User: Which surface of the target, a T6SS immunity protein with a Tdi1 domain from Fulvivirgaceae, does this 64-residue minibinder cover?

Target: MKVKLDELTVKFNNDLSDRLIENWSWLTGMEKKVLLISAIGDLFLTDNVKNVYWLDIGGGELKLVANSIESFEEKLKNIDQLNEWFMINLTTDLRLSDKKLKDGQLYSYKKLPILGGEYTVENFAPMDIEAHFRFTGYIHKQIKNLPDGAEIEIKLVD

Starting binder: MTIDVPPEWKDPYGPPIRELSPSGVASFRVRNAGSADPASPRAQRQAAIDRDYADPRFRARLAR

Modelled complex:
């Protein structure tokens, strides 16, 4: 059965593009626009000269993946590349589970991979798209310069 | 280091820190992306991809 990109992504309002990257701007800058949002909470971004970047939320990394929109679209036809970006089995298993997405949601980490979370169905839950990127960007910014193995506390404040 | 979670993240649109600790505080160990630790994000992502290539469901999709 052929894997569809619609199963691997979530819809979003293009007018929200700047708000989605706001808490990631320390890594992405603000001169990028959202092309795709993966169902597992990553971003694909383009800049004003049509480079395409993958924002890997789990690792907190921004990677150049194509030099044009057209090149990016060709890469989306390659199943190995698609699996690298979208983790096809994980995404499919999430969609088949009892964890159903409402409009404006994606599958977000219960525990961030940078904090030891695993890429398993059990570590994901539906979350509002804006909340996902706001929270993950905030956490990653706070810890980006800490040495590997550093211990942190996360505390709810009033 | 302590990271404060703002109030707007105490509701259904934020991580439920209280599920991790009744006191509203949880401790974590950072696993940087490039860490050699198997728990690192890059290692965990690669392990999931390796499992996919061993999985008959994924290989059936590739044969299409």
């Amino acid at each position: 059965m052929k894997v569809k990109l619609d199963e691997l992504t979530v819809k979003f309002n293009n007018d929200l593009s700047d708000r989605l990257i706001e808490n990631w701007s320390w890594l992405t800058g603000m001169e990028k626009k959202v092309l795709l949002i993966s169902a597992i909470g990553d971003l694909f971004l383009t800049d004003n000269v049509k480079n395409v970047y993958w924002l890997d939320i789990g690792g907190g990394e921004l990677k150049l993946v194509a030099n044009s929109i057209e090149s990016f679209e060709e890469k989306l036809k390659n199943i190995d590349q698609l699996n690298e970006w979208f983790m096809i089995n994980l995404t499919t298993d999430l969609r088949l589970s009892d964890k159903k997405l409402k409009d404006g949601q994606l599958y977000s980490y219960k525990k961030l991979p940078i904090l030891g979370g695993e890429y398993t169905v059990e570590n994901f839950a539906p979350m509002d798209i804006e909340a996902h990127f706001r929270f993950t960007g905030y956490i990653h910014k706070q810890i980006k310069n800490l040495p590997d193995g550093a211990e942190i506390e996360i505390k709810l404040v009033d | 280091m302590t990271i404060d979670v703002p109030p707007e993240w105490k509701d259904p649109y934020g991580p439920p820190i209280r599920e991790l600790s009744p006191s509203g505080v949880a401790s974590f160990r950072v696993r940087n992306a490039g860490s050699a630790d198997p728990a690192s994000p890059r290692a965990q992502r690669q392990a999931a991809i390796d499992r996919d290539y061993a999985d008959p469901r994924f290989r059936a999709r590739l044969a299409r």

Reply: The binder's two strands pair with the target's C-terminal strand. Its first helix lies near target Phe135, and its later helices cover an acidic patch around Asp42 and Asp56 and the stretch from Ile79 to Asp93. All structures and binding effects here are computed from models, not measured.

User: Would I regret ordering Phe28Tyr, Ser35Ala and Leu62Val together, binding-wise?

Reply: Not really; predicted binding is about unchanged, so the starting design remains the running best. Tyr28 keeps the ring's contacts with target Lys111, Leu115 and Ile154. Ala35 gives up a hydrogen bond to target Asp148, while Val62 still meets target Ile79.

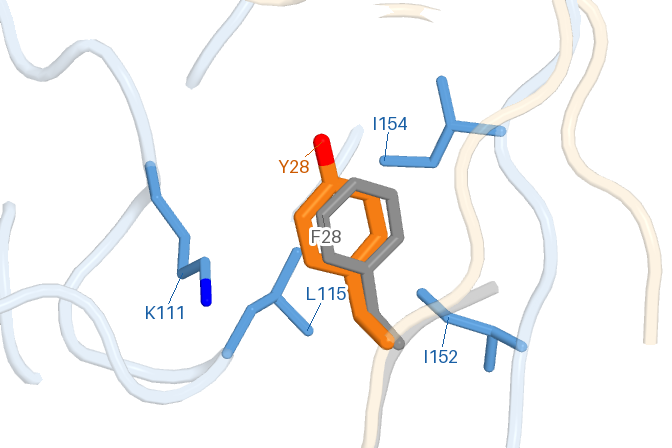
Phe28Tyr beside target Lys111, Leu115, Ile152 and Ile154, with the old side chain gray, the new one orange and target residues blue. In every panel, a dashed line is a polar contact in that particular model; the description keeps to bonds found in a majority of the models.

User: Gain, loss or no change from Val5Asp with Ala33Tyr?

Reply: A large predicted loss. Val5 touches target Leu156 and pairs through its backbone with Lys155 and Val157, whereas Asp5 holds no lasting contact. Tyr33 leaves target Gly59 and Glu61 for Ile114, and the binder shifts. Either the new charge or the added bulk could be responsible.

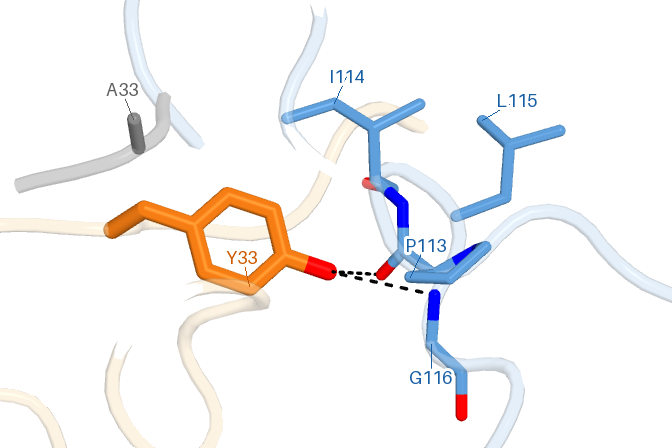
Ala33Tyr near target Pro113, Ile114, Leu115 and Gly116, with the old binder overlaid on the new pose.

User: Do Trp9Phe, Val25Ser and Gln44Ala disrupt association with the target?

Reply: No, they are predicted to promote it, and this mutant becomes the running best. Phe9 stays against target Arg134 and Phe135 and also reaches Tyr138. Ser25 hydrogen-bonds to target Glu153, which valine could only lean on, and Ala44 retains the contact with target Tyr119. Their individual contributions can't be separated.

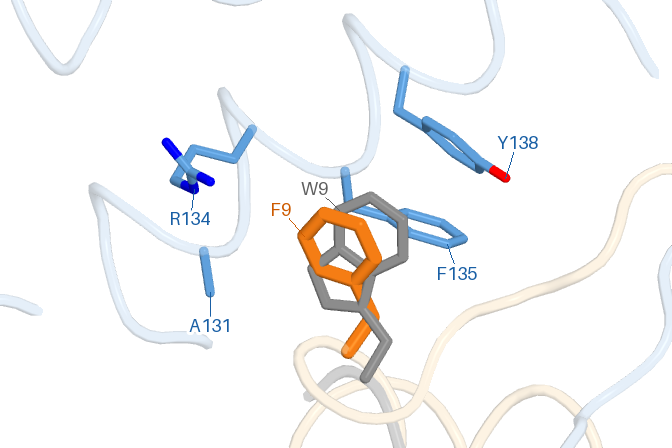
Trp9Phe among target Ala131, Arg134, Phe135 and Tyr138.

User: Is Pro12Asp with Gln46Arg a gain-of-affinity pair?

Reply: Yes, predicted affinity improves, so both join the running best. Asp12 touches target Met127 and Ala131, as proline does. Gln46 has no consistent partner, but Arg46 forms a salt bridge with target Glu84, and binder Glu8 gains one with target Arg134. Better charge pairing is a plausible explanation.

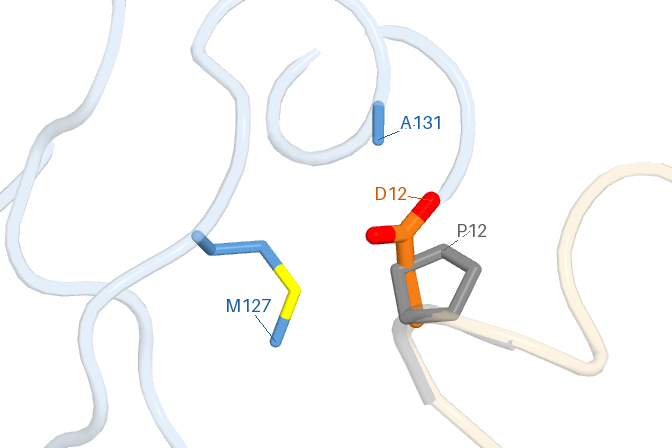
Pro12Asp next to target Met127 and Ala131.

User: How do Ile3Val and Phe58His affect the thermodynamic favourability of binding?

Reply: It drops sharply in the predictions. The shorter Val3 keeps its strand pairing but no longer reaches target Tyr138. His58 exchanges phenylalanine's contacts with target Asn83, Ile88 and Asn89 for a hydrogen bond to Asp80. Both changes remove nonpolar surface, which may be the cost.

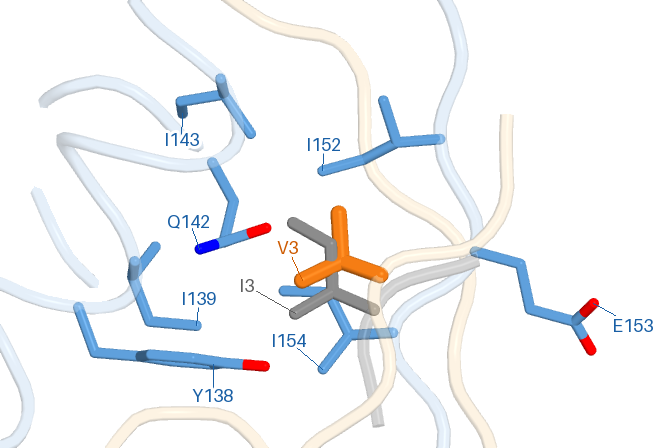
Ile3Val near target Tyr138, Gln142 and Glu153.

User: Would I regret ordering a mutant with Phe9Ile, Val30Phe and Pro41Met?

Reply: Probably; predicted binding is far worse. Phe30 abandons valine's backbone bonds to target Gly149 and Ala150 and takes the site by Lys111, Leu115 and Ile154 that binder Phe28 normally fills. This suggests the strand slips out of register to accommodate the ring. Ile9 keeps target Arg134 and Phe135 as neighbours, while Met41 loses target Gly58.

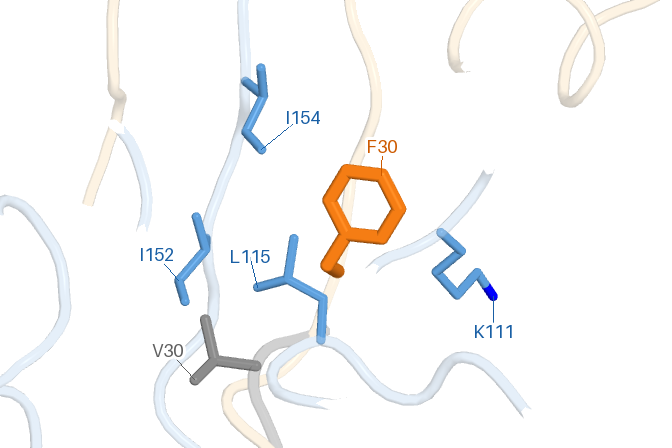
Val30Phe by target Lys111, Leu115, Ile152 and Ile154, with the old binder overlaid on the new pose.

User: Gain, loss or no change from Ala26Arg, Arg45Ile and Ile49Phe?

Reply: A heavy loss is predicted. Arg45 forms salt bridges with target Asp42 and Asp56 and hydrogen-bonds to the backbone of Glu84 and Trp85. Isoleucine can do neither and retains only Met87 and Tyr119, making it the likeliest cause. Phe49 moves from target Glu84 and Met87 to Asp80 and Asn83, and Arg26 preserves its backbone pairing.

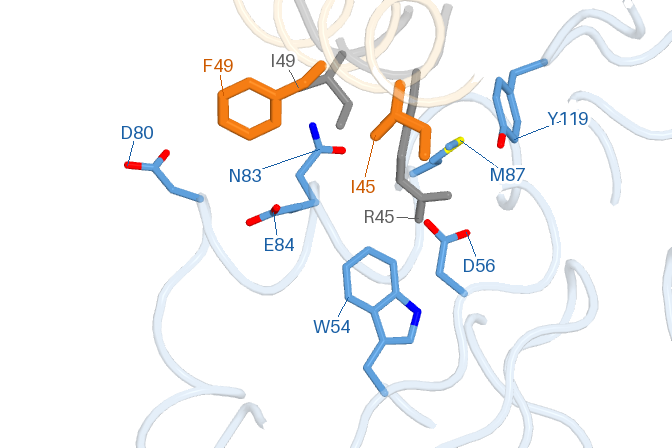
Arg45Ile and Ile49Phe near target Trp54, Asp56, Asp80, Glu84, Met87 and Tyr119.

User: Does Glu19Gln with Phe28Glu disrupt association?

Reply: Yes, severely, according to the predictions. Glu28 gains a salt bridge with target Lys111 but loses Ile154 and places a charge beside the nonpolar Leu115 and Ile152. Since tyrosine is tolerated here, the site seems to prefer a ring. Gln19 also forfeits a salt bridge with target Lys110.

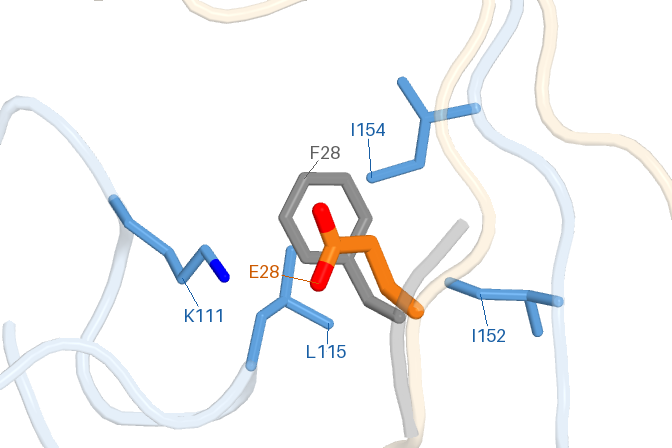
Phe28Glu among target Lys111, Leu115, Ile152 and Ile154.

User: Are Tyr13Trp and Ser25Tyr together a gain in affinity?

Reply: No, they reduce predicted affinity. Tyr13 hydrogen-bonds to target Ser108 and nestles against Met127, Ala131, His132 and Phe135. Trp13 keeps only Met127, perhaps because it is too broad. Tyr25 lies against target Glu153 and Lys155 without serine's hydrogen bond.

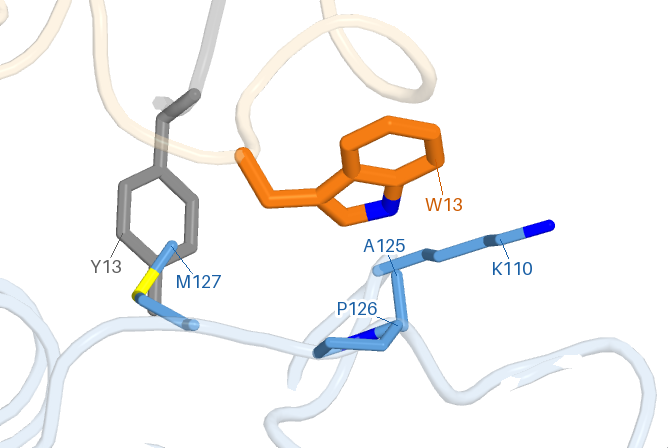
Tyr13Trp near target Lys110, Ala125, Pro126 and Met127, with the old binder overlaid on the new pose.

User: What happens to the favourability of binding with Tyr13Leu and Asn32Leu?

Reply: It is predicted to fall steeply. Leu13 cannot bond to target Ser108 and touches only Phe135. Leu32 loses asparagine's hydrogen bonds to target Leu146 and Asp148, settles by Ile143, and takes over the backbone pairing with Gly149 and Ala150. That pairing normally belongs to binder Val30, so the strand appears to have slid.

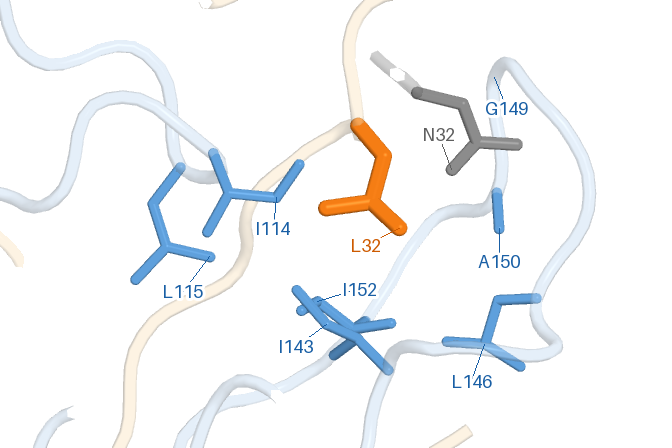
Asn32Leu near target Ile143, Leu146, Gly149 and Ala150, with the old binder overlaid on the new pose.

User: Would I regret ordering Tyr13Leu with Ser25Arg and Asn32Lys?

Reply: Probably; binding is expected to worsen. Leu13 only grazes target Met127 and Leu156. Arg25 forms a salt bridge with target Glu153 but sits near the positive Lys155. Lys32 hydrogen-bonds to the backbone of target Ile143, Lys144 and Leu146. These new bonds may not make up for the missing tyrosine.

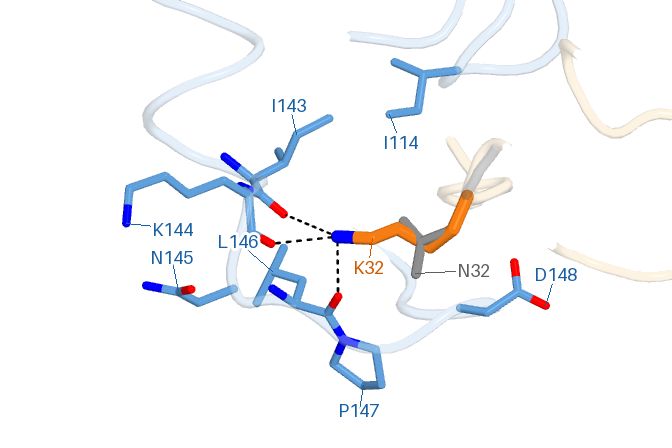
Asn32Lys beside target Ile143, Lys144, Leu146 and Asp148.

User: Gain, loss or no change from Ile17Leu, Ala33Gly and Ile49Asp?

Reply: A predicted loss. Leu17 still meets target Leu156. Gly33 gains a backbone bond to target Asp148 but loses Gly59 and Glu61. Asp49 leaves target Glu84 and Met87 and merely brushes Asn83 and Asn89; an acid is probably ill suited to this already negative area.

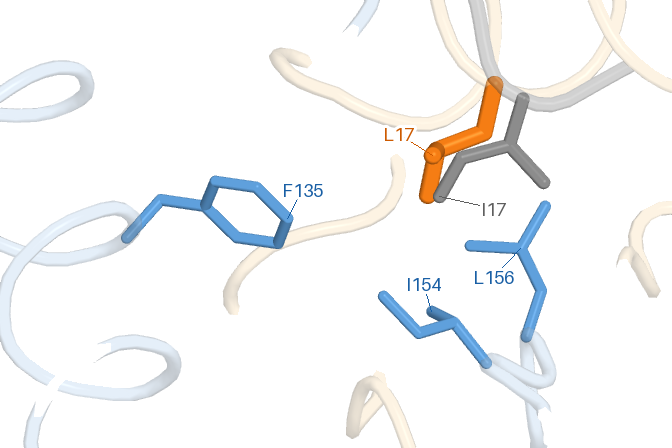
Ile17Leu near target Phe135, Ile154 and Leu156.

User: Do Arg45Leu and Arg57His disrupt association?

Reply: Yes, the predicted disruption is large. Like isoleucine, Leu45 touches target Met87 and Tyr119 but leaves Asp42 and Asp56 without their positive partner. His57 drops the salt bridge to target Asp93. Neither replacement at 45 is tested alone, but both point to a need for arginine's charge and reach.

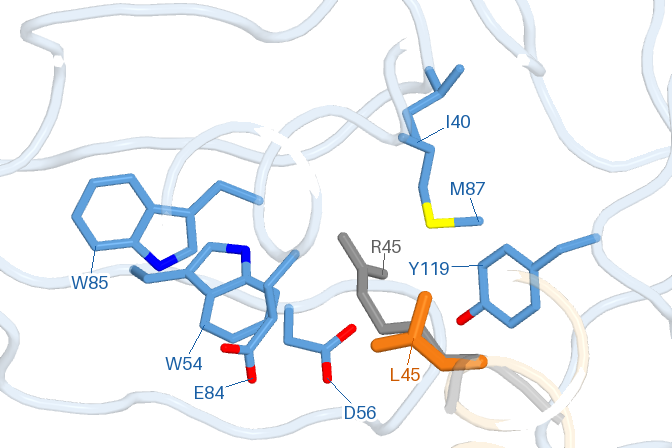
Arg45Leu among target Trp54, Asp56, Glu84, Trp85, Met87 and Tyr119.

User: Is Pro16Phe with Asn32Phe a gain-of-affinity pair?

Reply: Yes, modelled affinity improves, making this the running best. Where proline meets only target Lys110, Phe16 also covers Ala125 and Met127. Phe32 gives up the hydrogen bond to target Leu146, keeps its backbone bond to Asp148, and spreads across Ile114, Ile143, Lys144 and Leu146. Both rings plausibly bury more nonpolar surface. The leucine and lysine mutants at 32 also lack Tyr13, so they aren't clean comparisons.

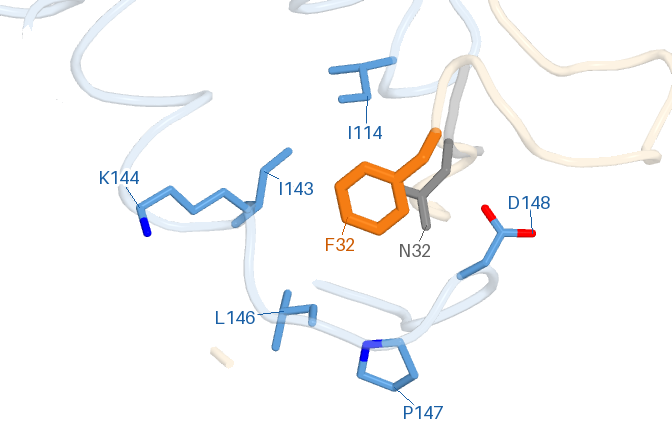
Asn32Phe among target Ile114, Ile143, Lys144, Leu146 and Asp148.

User: How is the favourability of binding affected by Leu20Phe and Asp52Asn?

Reply: It goes down in the predictions. Asn52 keeps aspartate's hydrogen bonds to target Asn83 and Asn89, and Phe20 adds target Lys110 to its Lys111 contact, so the direct contacts don't explain it. The ring might crowd its neighbours: binder Glu19 loses its salt bridge with Lys110, and Phe16 loses target Met127.

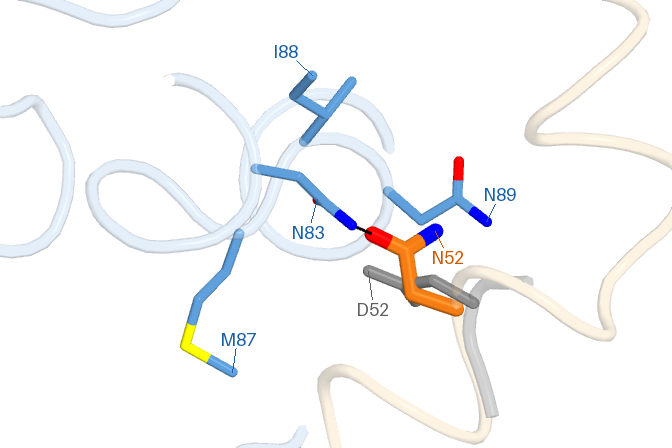
Asp52Asn beside target Asn83, Met87, Ile88 and Asn89.

User: Would I regret ordering Ala48Arg with Arg57Asn?

Reply: Not really; predicted binding stays about level, and the running best stands. Ala48 hardly reaches the target, whereas Arg48 lies along Met87, Leu90 and Tyr119 and forms a salt bridge with Asp93. Asn57 loses its bridge to that same aspartate, so the changes may offset each other.

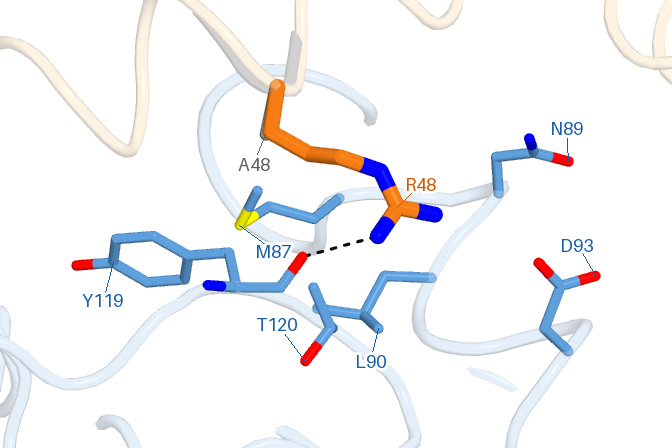
Ala48Arg near target Met87, Leu90, Asp93 and Tyr119.

User: Gain, loss or no change from Tyr13Leu, Val30Leu and Phe58Arg?

Reply: A loss, as modelled. Leu13 again lacks the bond to target Ser108. Leu30 stays in register and adds contact with target Leu146. Arg58 gains a salt bridge with target Asp93 but leaves Asn83 and Ile88. The two lost rings are the likelier causes.

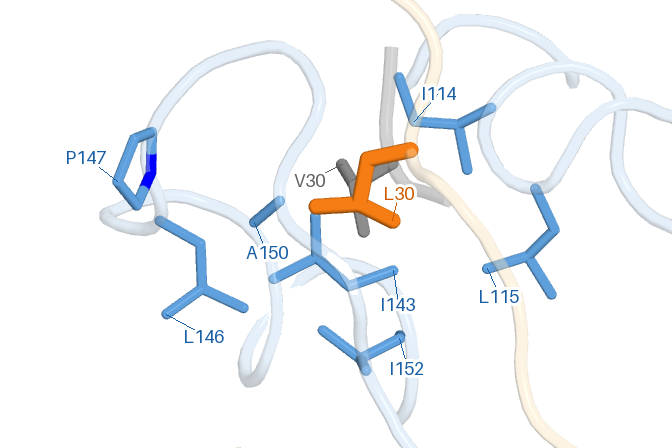
Val30Leu near target Ile143, Leu146, Ala150 and Ile152.

User: Which design is best overall?

Reply: The one carrying Trp9Phe, Pro12Asp, Pro16Phe, Val25Ser, Asn32Phe, Gln44Ala and Gln46Arg. Its modelled interface is confident, and it is predicted to bind far better than the starting design.

Final binder: MTIDVPPEFKDDYGPFIRELSPSGSASFRVRFAGSADPASPRAARRAAIDRDYADPRFRARLAR

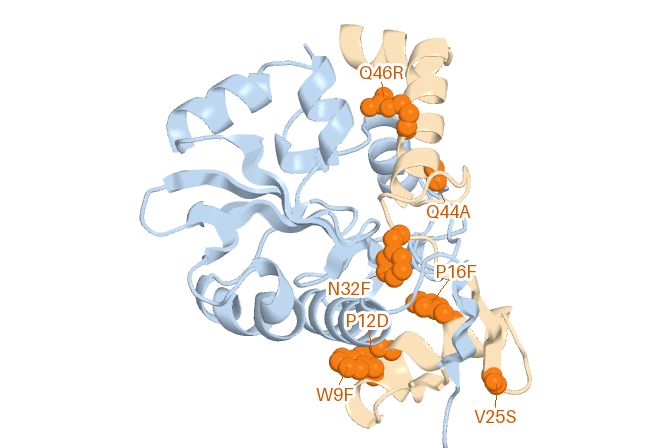
The final complex, with the target pale blue, the binder pale orange and side chains that differ from the start as orange spheres.

User: What does this target want from a binder?

Reply: The predictions favor strands held in register along target Gly149 to Val157, with Ile3, Val5 and an aliphatic residue at 30 on the binder, plus Ser25 to hydrogen-bond with target Glu153. They favor aromatic rings at binder positions 9, 16, 28, 32 and 58, and tyrosine specifically at 13, where it reaches target Ser108. Positive charge suits the acidic face: Arg45 for target Asp42 and Asp56, Arg46 for Glu84, and an arginine near Asp93.

They disfavor aliphatic replacements for Arg45, acids at 5, 28 or 49, and bulky rings at 20, 30 or 33. Because every mutant combines mutations, these preferences are inferences, best supported at 13 and 45, where different replacements repeatedly accompany weaker predicted binding.